# Shaping a nanobody against a HicA family toxin

The starting design is a nanobody that sits across two neighbouring patches of its target, a bacterial HicA family toxin from a type II toxin-antitoxin system. All structures and binding effects described here are computed predictions, and none is measured.

Target: MARRFSRKSKDLLKALRRLGYTLHRGRGDHTKVLFIAPCADGSDFKFSFPVDRGEIPEGTFRAMLNQAGGLNEEQLLGALEGTFTETDYRALIASRTRTELLRLTMGRRFRS

Starting nanobody: EVQLVESGGGLVQAGGSLRLSCVASGINVGMYFLAWYRQPPGNERDWVATIYATVTKYADSVKGRFTVSRDNAKNTLYLQMNSLEPEDTATYYCWDKTNDIWGQGTLVTVSS

The predicted pose of the binder on its target:
Amino acid sequence: MARRFSRKSKDLLKALRRLGYTLHRGRGDHTKVLFIAPCADGSDFKFSFPVDRGEIPEGTFRAMLNQAGGLNEEQLLGALEGTFTETDYRALIASRTRTELLRLTMGRRFRS
Amino acid sequence: EVQLVESGGGLVQAGGSLRLSCVASGINVGMYFLAWYRQPPGNERDWVATIYATVTKYADSVKGRFTVSRDNAKNTLYLQMNSLEPEDTATYYCWDKTNDIWGQGTLVTVSS
Repeated sequence: MARRFSRKSKDLLKALRRLGYTLHRGRGDHTKVLFIAPCADGSDFKFSFPVDRGEIPEGTFRAMLNQAGGLNEEQLLGALEGTFTETDYRALIASRTRTELLRLTMGRRFRS
Repeated sequence: EVQLVESGGGLVQAGGSLRLSCVASGINVGMYFLAWYRQPPGNERDWVATIYATVTKYADSVKGRFTVSRDNAKNTLYLQMNSLEPEDTATYYCWDKTNDIWGQGTLVTVSS
């Protein structure tokens, strides 16, 4: 039975902080999140995106999962519960090449 | 002080196998982002393989032929190279991304 992550910005930001994101005040009512970790070849990859206050629409939430390098709801729940750690997240990123991460985080910008 | 020392390079015929070792001191090989790189004569260093936590990842050019592993008791990283080709000729380096420390390298020459 699949568990659903709450699409409230407060819960998402809490999960991201536990995975090692730093939070920065963005323009207007949103928070900008930032994380840097090496991908497969050891080069650093930057993950950054805005998170608006309140409930996150489903489509925006799905895009944020991809912008975080391909997370799923169960991993975010695990971050809140302590069962998916920053080390686990860094390992996930290390399992992906720069090209794979660009494809996930930037969408249609890359056609190979 | 972190040190990495590679060994096991040499001359091998095409189709042959060779195992490289990287003995670490000052770090625990089980906990760090470690990678193998190689530098063909007159060329740039190319990423070969990464091991971090439970994850391994390989460059496409070596996938299925090379295997990275570690022995925590000996604090040693290994690169098993099978089905070697002349294009695998290079100086091979182990790299600790976390401390940005490189070994001295070990030369592998694959003859036809």

Residues are numbered sequentially along each chain, without an antibody numbering scheme.

The first patch is a target loop and its flanking strands, from Pro38 to Asp44. The binder's Tyr37 (framework) hydrogen-bonds to the backbone of target Asp41. Its Trp47 (framework) and Thr50 (CDR2) both bond to the backbone of target Ala40, and Trp47 also rests against Ala40 and Asp41. From CDR3, Trp95 covers target Gly42, while Lys97 lies along Pro38 and Gly42, bonds to the Gly42 backbone and forms a salt bridge with Asp44.

The second patch is helical. From CDR2, the binder's Tyr52 lies on target Arg90, Ala91 and Ala94, and its Val55 on Ala91 and Ser95. Two binder residues span both patches: Phe33 (CDR1) touches target Pro38, Gly42 and Ala94, and Lys57 (CDR2) touches Ala40 and Ser95 while pairing with Glu100.

Each variant is compared with its parent, the best design up to that point. Changes are always in the binder.

## Phe52 and His54

Phenylalanine in place of Tyr52, with histidine in place of Thr54, is predicted to improve binding. The new ring lies on target Arg90, Ala91 and Ala94, as the old one did, and neither residue at 54 makes a lasting contact. Dropping the hydroxyl may suit a surface built largely of alanine methyl groups, but the contacts do not reveal which change matters. This variant becomes the parent.

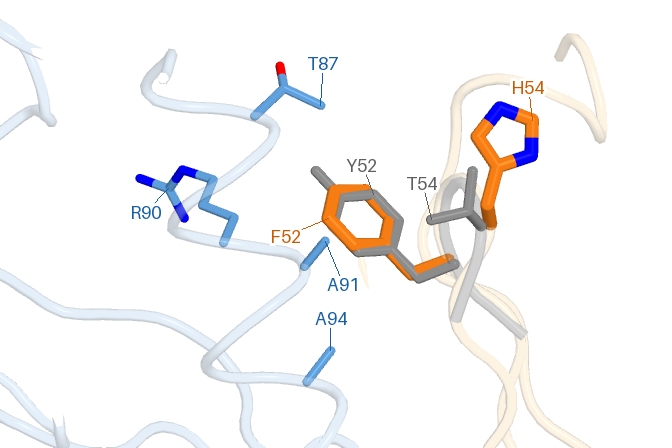
Phenylalanine in place of Tyr52 and histidine in place of Thr54 near target Arg90, Ala91 and Ala94, with old side chains gray, new ones orange and target residues blue. The close-ups each come from a single predicted structure, whose polar contacts are dashed; the discussion ignores those that don't recur across predictions.

## Tyr33, Pro52, Asn55 and Gly57

With tyrosine in place of Phe33, proline in place of Phe52, asparagine in place of Val55 and glycine in place of Lys57, the target is predicted to be bound far worse. No reliable pose emerges, so explanations must be inferred from the parent. Proline cannot cover the helix as the aromatic ring does, and glycine has no charge for target Glu100. The parent stays.

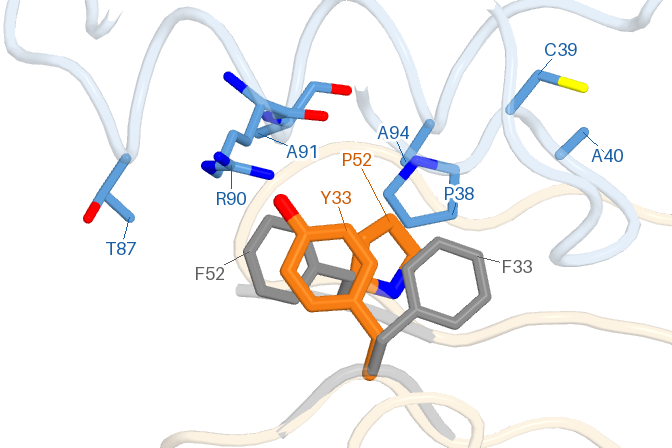
Tyr33 and Pro52 laid onto the parent's pose, near target Pro38, Arg90 and Ala94.

## Tyr52, Leu53, Leu55 and His57

Tyrosine in place of Phe52, leucine in place of both Ala53 and Val55, and histidine in place of Lys57 earn a prediction of far worse binding. The placement is uncertain. Ala53 only grazes target Ala91 and Val55 already rests on it, so two leucines may crowd the helix. Histidine, short and mostly neutral, is a poor partner for target Glu100.

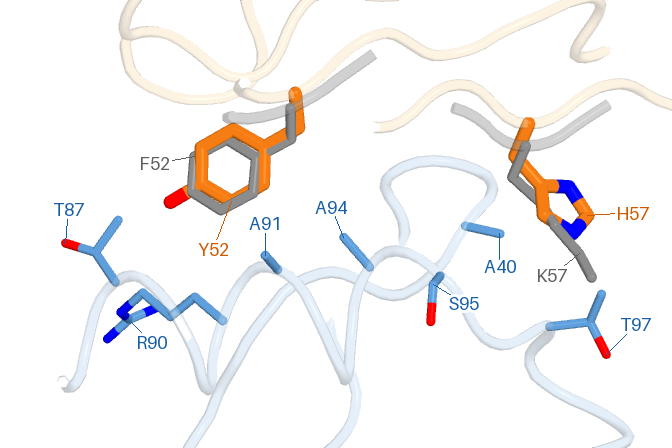
His57 and Tyr52 with target Ala40, Arg90, Ala91 and Ser95.

## Tyr33, Thr52, Ile53 and Asp57

If the binder takes on tyrosine in place of Phe33, threonine in place of Phe52, isoleucine in place of Ala53 and aspartate in place of Lys57, its engagement is expected to be badly impaired. No clear complex forms in the model. Aspartate would face target Glu100 with a like charge, and threonine offers the helix much less surface than a ring.

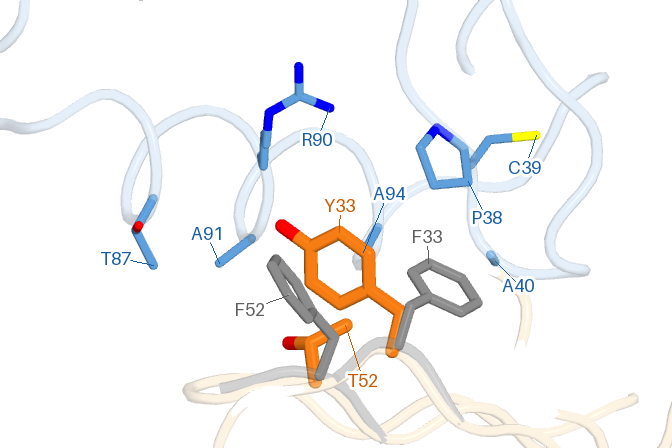
Tyr33 and Thr52 overlaid on the parent's pose, beside target Pro38, Ala91 and Ala94.

## Leu56 and Arg57

Leucine in place of Thr56, with arginine in place of Lys57, is predicted to impair binding. Arginine keeps the contact with target Ala40 and the salt bridge to Glu100, and trades packing against Ser95 for a hydrogen bond to its backbone. Position 56 stays off the target. These contacts do not explain the loss, and neither change is kept.

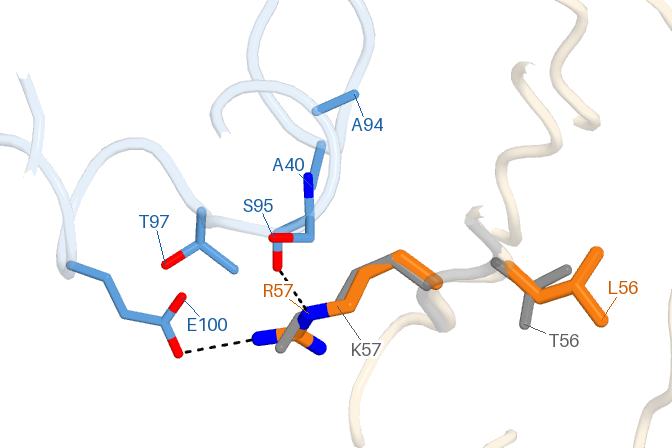
Arg57 and Leu56 with target Ala40, Ser95 and Glu100.

## Thr33, Phe50, Asp52 and His97

With threonine in place of Phe33, phenylalanine in place of Thr50, aspartate in place of Phe52 and histidine in place of Lys97, the target is expected to be bound far worse than by the parent. The model finds no dependable arrangement. Both original phenylalanine rings are gone, position 50 loses the hydroxyl suited to the target's Ala40 backbone, and histidine probably cannot sustain the salt bridge to Asp44.

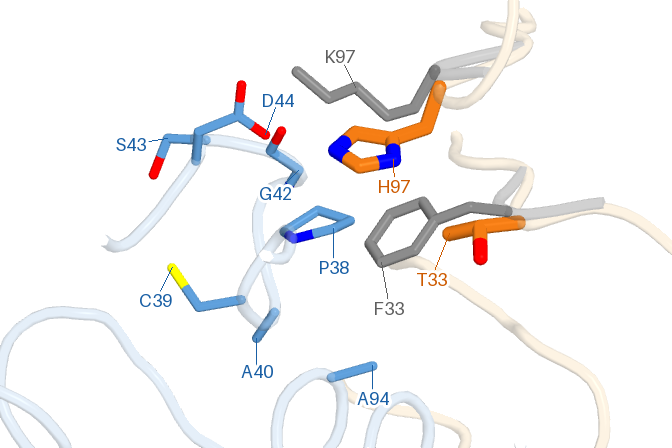
His97 and Thr33 placed on the parent's pose, near target Pro38, Gly42 and Asp44.

## Ser55, Tyr57, Asp95 and Val97

For serine in place of Val55, tyrosine in place of Lys57, aspartate in place of Trp95 and valine in place of Lys97, the predicted call is far worse. The pose is unresolved. Neither salt bridge can survive, and aspartate brings negative charge toward an already acidic loop. Glycine exposes its backbone to flat rings, so target Gly42 may also miss the tryptophan.

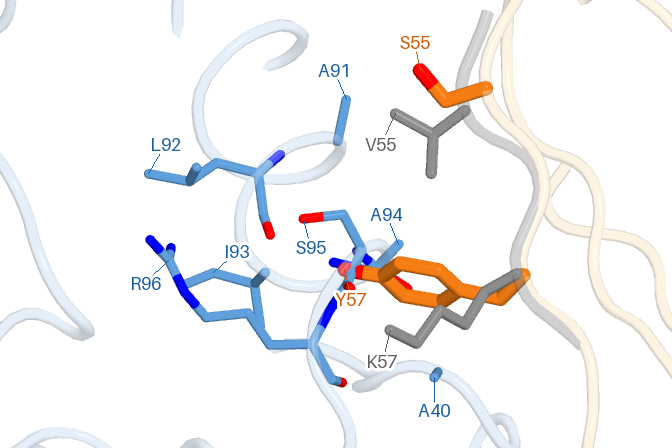
Tyr57 and Ser55 set on the parent's pose, with target Ala40, Ala91 and Ser95.

## Asp28 and Arg57

If the binder takes on aspartate in place of Asn28 and arginine in place of Lys57, its modelled engagement is impaired. Arginine again touches target Ala40, bonds to the Ser95 backbone and pairs with Glu100. Position 28, in CDR1, has no steady contact before or after. An extra negative charge may be unwelcome near an acidic site, but the two changes cannot be separated. The parent is unchanged.

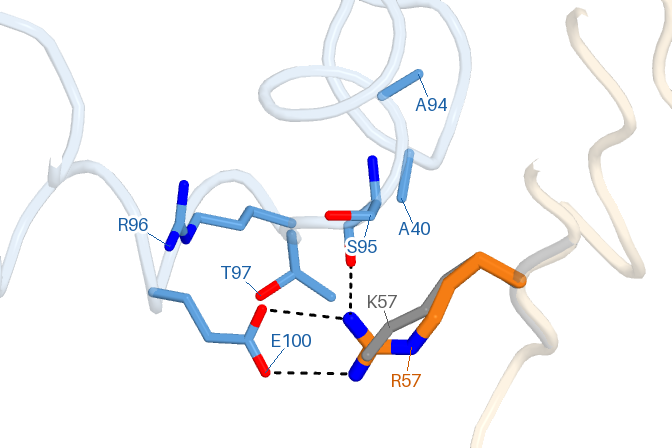
Arg57 among target Ala40, Ser95 and Glu100.

## Met50 and Gln55

Methionine in place of Thr50, with glutamine in place of Val55, is predicted to impair binding severely. No trustworthy pose remains, although the parent's rings and lysines are intact. Both new side chains are longer and more flexible, and may not fit where compact ones meet target Ala40 and Ala91. Methionine also lacks threonine's hydroxyl.

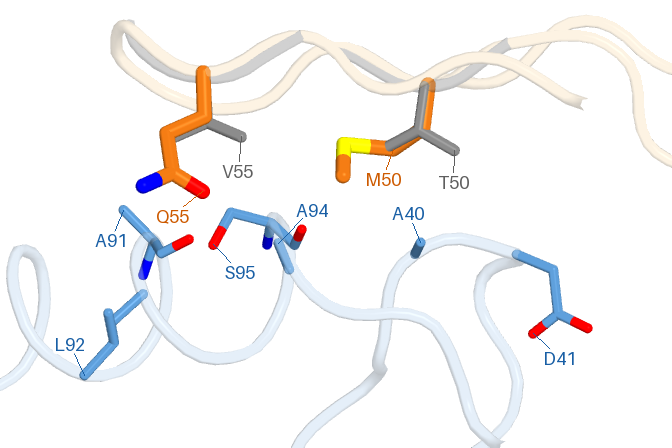
Gln55 and Met50 laid onto the parent's pose, near target Ala40, Ala91 and Ser95.

## Arg33, Met50, Asp55 and Ser57

With arginine in place of Phe33, methionine in place of Thr50, aspartate in place of Val55 and serine in place of Lys57, the target is expected to be bound far worse. The binder has no settled position. Charges at 33 and 55 would be costly to bury against target proline and alanines, and serine cannot replace the bridge to Glu100.

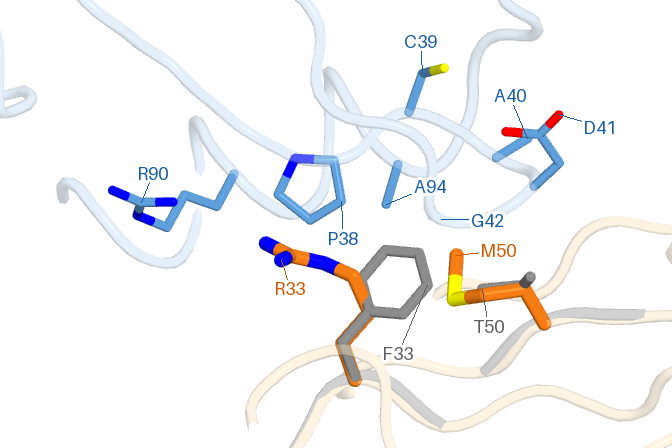
Arg33 and Met50 overlaid on the parent's pose, beside target Pro38, Ala40 and Gly42.

## Asn33, Ser50, Tyr52 and Phe97

Asparagine in place of Phe33, serine in place of Thr50, tyrosine in place of Phe52 and phenylalanine in place of Lys97 draw a prediction of far worse binding, with no firm pose. Serine keeps a hydroxyl, and tyrosine docks in the starting design. Likelier causes are the lost ring over target Pro38 and the lost charge beside Asp44.

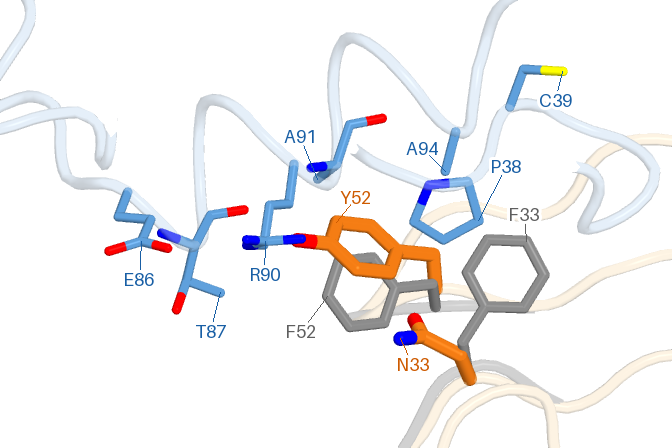
Tyr52 and Asn33 placed on the parent's pose, with target Pro38, Arg90 and Ala94.

## Tyr33, Tyr52, Leu55 and Arg97

If the binder takes on tyrosine in place of both Phe33 and Phe52, leucine in place of Val55 and arginine in place of Lys97, its engagement is expected to be greatly weakened. Every change is conservative, yet the model cannot place the binder confidently. Each side chain grows, which suggests that the close fit against the target's glycine and alanines leaves little spare room.

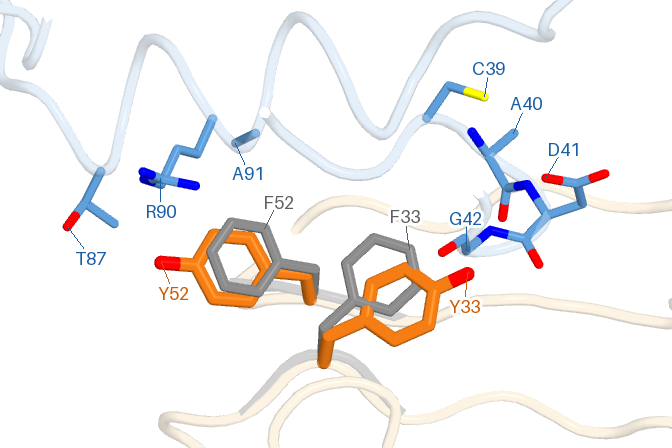
Tyr33 and Tyr52 set on the parent's pose, near target Gly42, Arg90 and Ala91.

## Met33, Leu50, Tyr52 and Phe55

Methionine in place of Phe33, leucine in place of Thr50, tyrosine in place of Phe52 and phenylalanine in place of Val55 greatly impair predicted binding. No convincing complex results, so hydrophobic character alone seems insufficient. Leucine's side chain cannot bond to the target's Ala40 backbone, and a ring at 55 may collide with the helix.

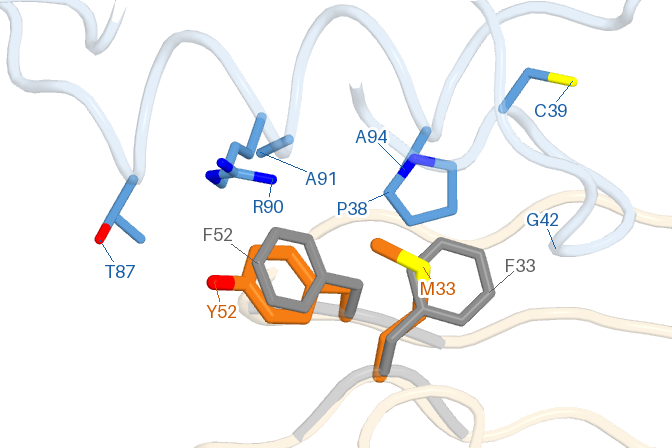
Met33 and Tyr52 laid onto the parent's pose, with target Pro38, Gly42 and Ala94.

## Ala30, Ala32, Arg57 and Lys98

With alanine in place of both Gly30 and Tyr32, arginine in place of Lys57 and lysine in place of Thr98, the target is predicted to be bound better than by the parent. Arginine retains target Ala40 and Glu100 and gains the backbone bond to Ser95. It does the same in two variants that fare worse, however, so that bond cannot by itself explain the gain.

Positions 30 and 32 in CDR1 and 98 in CDR3 make no lasting contact before or after. The alanines might adjust the loop carrying Phe33, and Lys98 adds positive charge that could complement the acidic site, but neither idea is tested alone. All four changes pass into the new parent.

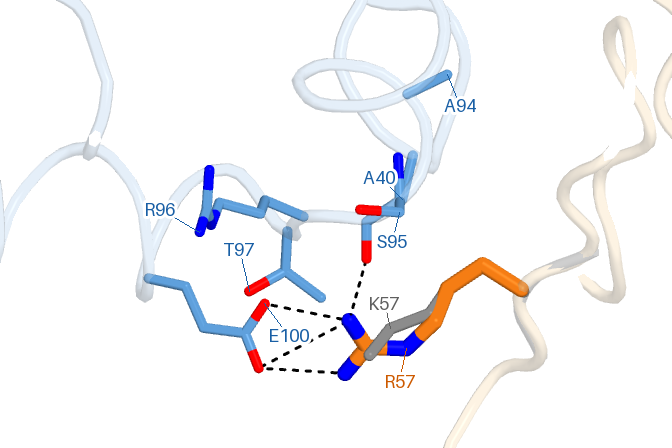
Arg57 with target Ala40, Ala94, Ser95 and Glu100.

## Leu33 and Gly57

For leucine in place of Phe33 and glycine in place of Arg57, the computed call is far worse, and the pose becomes doubtful. Both residues that span the two patches are altered. Leucine lacks a flat face for target Pro38 and Gly42, while glycine has no side chain to reach Ser95 or Glu100. The parent stands.

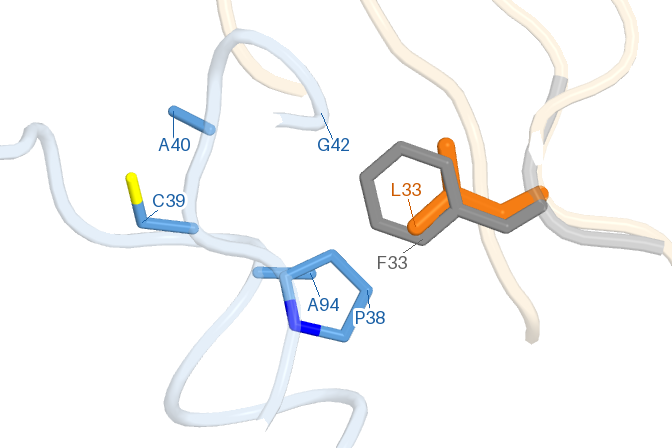
Leu33 beside target Pro38, Gly42 and Ala94.

## Ile33 and Asn55

If the binder takes on isoleucine in place of Phe33 and asparagine in place of Val55, its engagement is expected to be much poorer. The model gives no secure placement, even with both positive charges available for salt bridges. Branched isoleucine may fit badly over target Gly42, and asparagine would set a polar amide against Ala91.

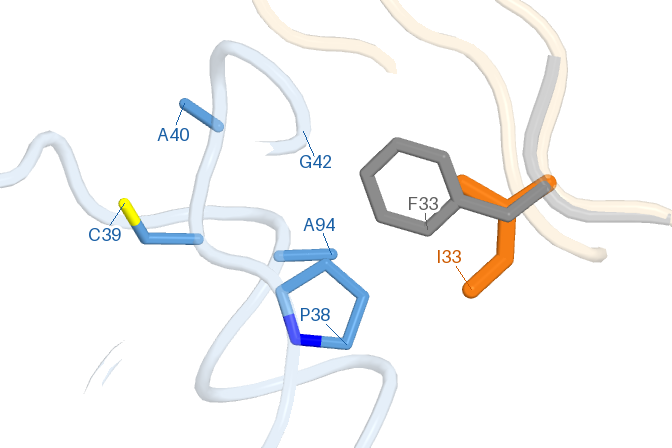
Ile33 overlaid on the parent's pose, near target Pro38, Gly42 and Ala94.

## Val33, Phe54, Ile55 and Lys57

Valine in place of Phe33, phenylalanine in place of His54, isoleucine in place of Val55 and lysine in place of Arg57 are predicted to impair binding sharply. The pose is again uncertain. Lysine serves well in earlier parents, and His54 only brushes target Asp88 and Ala91. Suspicion falls mainly on the missing ring at 33, though extra bulk at 54 or 55 may contribute.

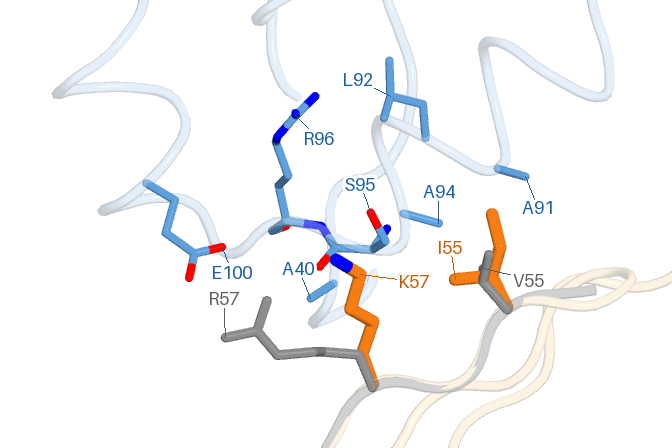
Lys57 and Ile55 placed on the parent's pose, with target Ala91, Ser95 and Glu100.

## Gln33 and Ile50

With glutamine in place of Phe33 and isoleucine in place of Thr50, the target is expected to be bound far worse, with no well-defined pose. Glutamine puts a flexible polar group over target Pro38. Isoleucine keeps threonine's branching but loses its hydroxyl, probably forfeiting the bond to target Ala40. The parent is retained.

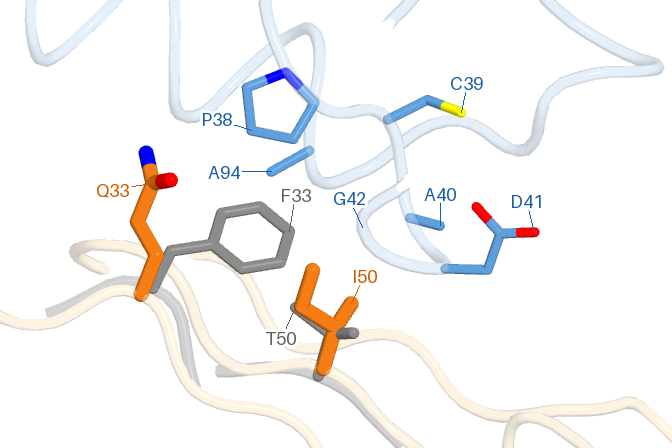
Gln33 and Ile50 set on the parent's pose, beside target Pro38, Ala40 and Gly42.

## The resulting design

The best design carries Ala30, Ala32, Phe52, His54, Arg57 and Lys98. It is predicted to bind far better than the start, with a confidently modelled interface.

Final nanobody: EVQLVESGGGLVQAGGSLRLSCVASGINVAMAFLAWYRQPPGNERDWVATIFAHVTRYADSVKGRFTVSRDNAKNTLYLQMNSLEPEDTATYYCWDKKNDIWGQGTLVTVSS

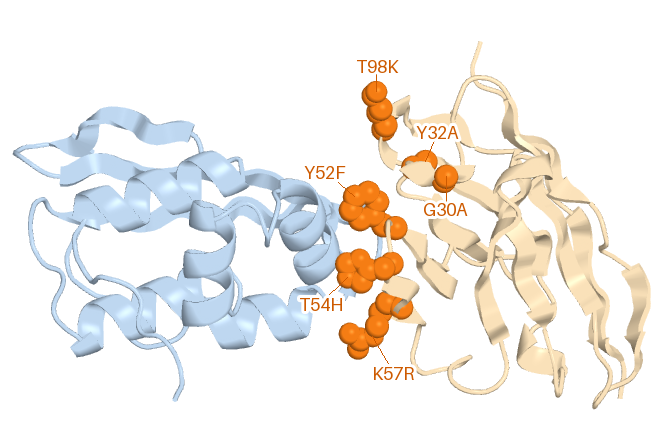
The whole final complex, with the target pale blue, the binder pale orange and side chains that differ from the start as orange spheres.

## What the target wants

On the target's loop and strands, the predictions favor a flat, nonpolar ring at binder position 33 over Pro38 and Gly42, and a small hydroxyl-bearing residue at 50 for the Ala40 backbone. They also favor keeping Trp95 on Gly42 and Lys97 paired with Asp44. The binder's Tyr37 and Trp47 supply further backbone hydrogen bonds, although neither is ever varied.

On the helical patch, they favor an aromatic ring at binder position 52, with phenylalanine in the best design, and compact valine at 55. Position 57 calls for a long, positive side chain, lysine or arginine, that reaches target Glu100.

They disfavor burying charged or polar groups against the target's alanines and proline, enlarging closely fitted side chains, and removing either salt bridge. Every variant that loses its pose alters at least two contact residues, so these preferences are inferred from combinations. Both predicted gains come from preserving the chemistry of the contacts while making one conservative change there and others at the margins.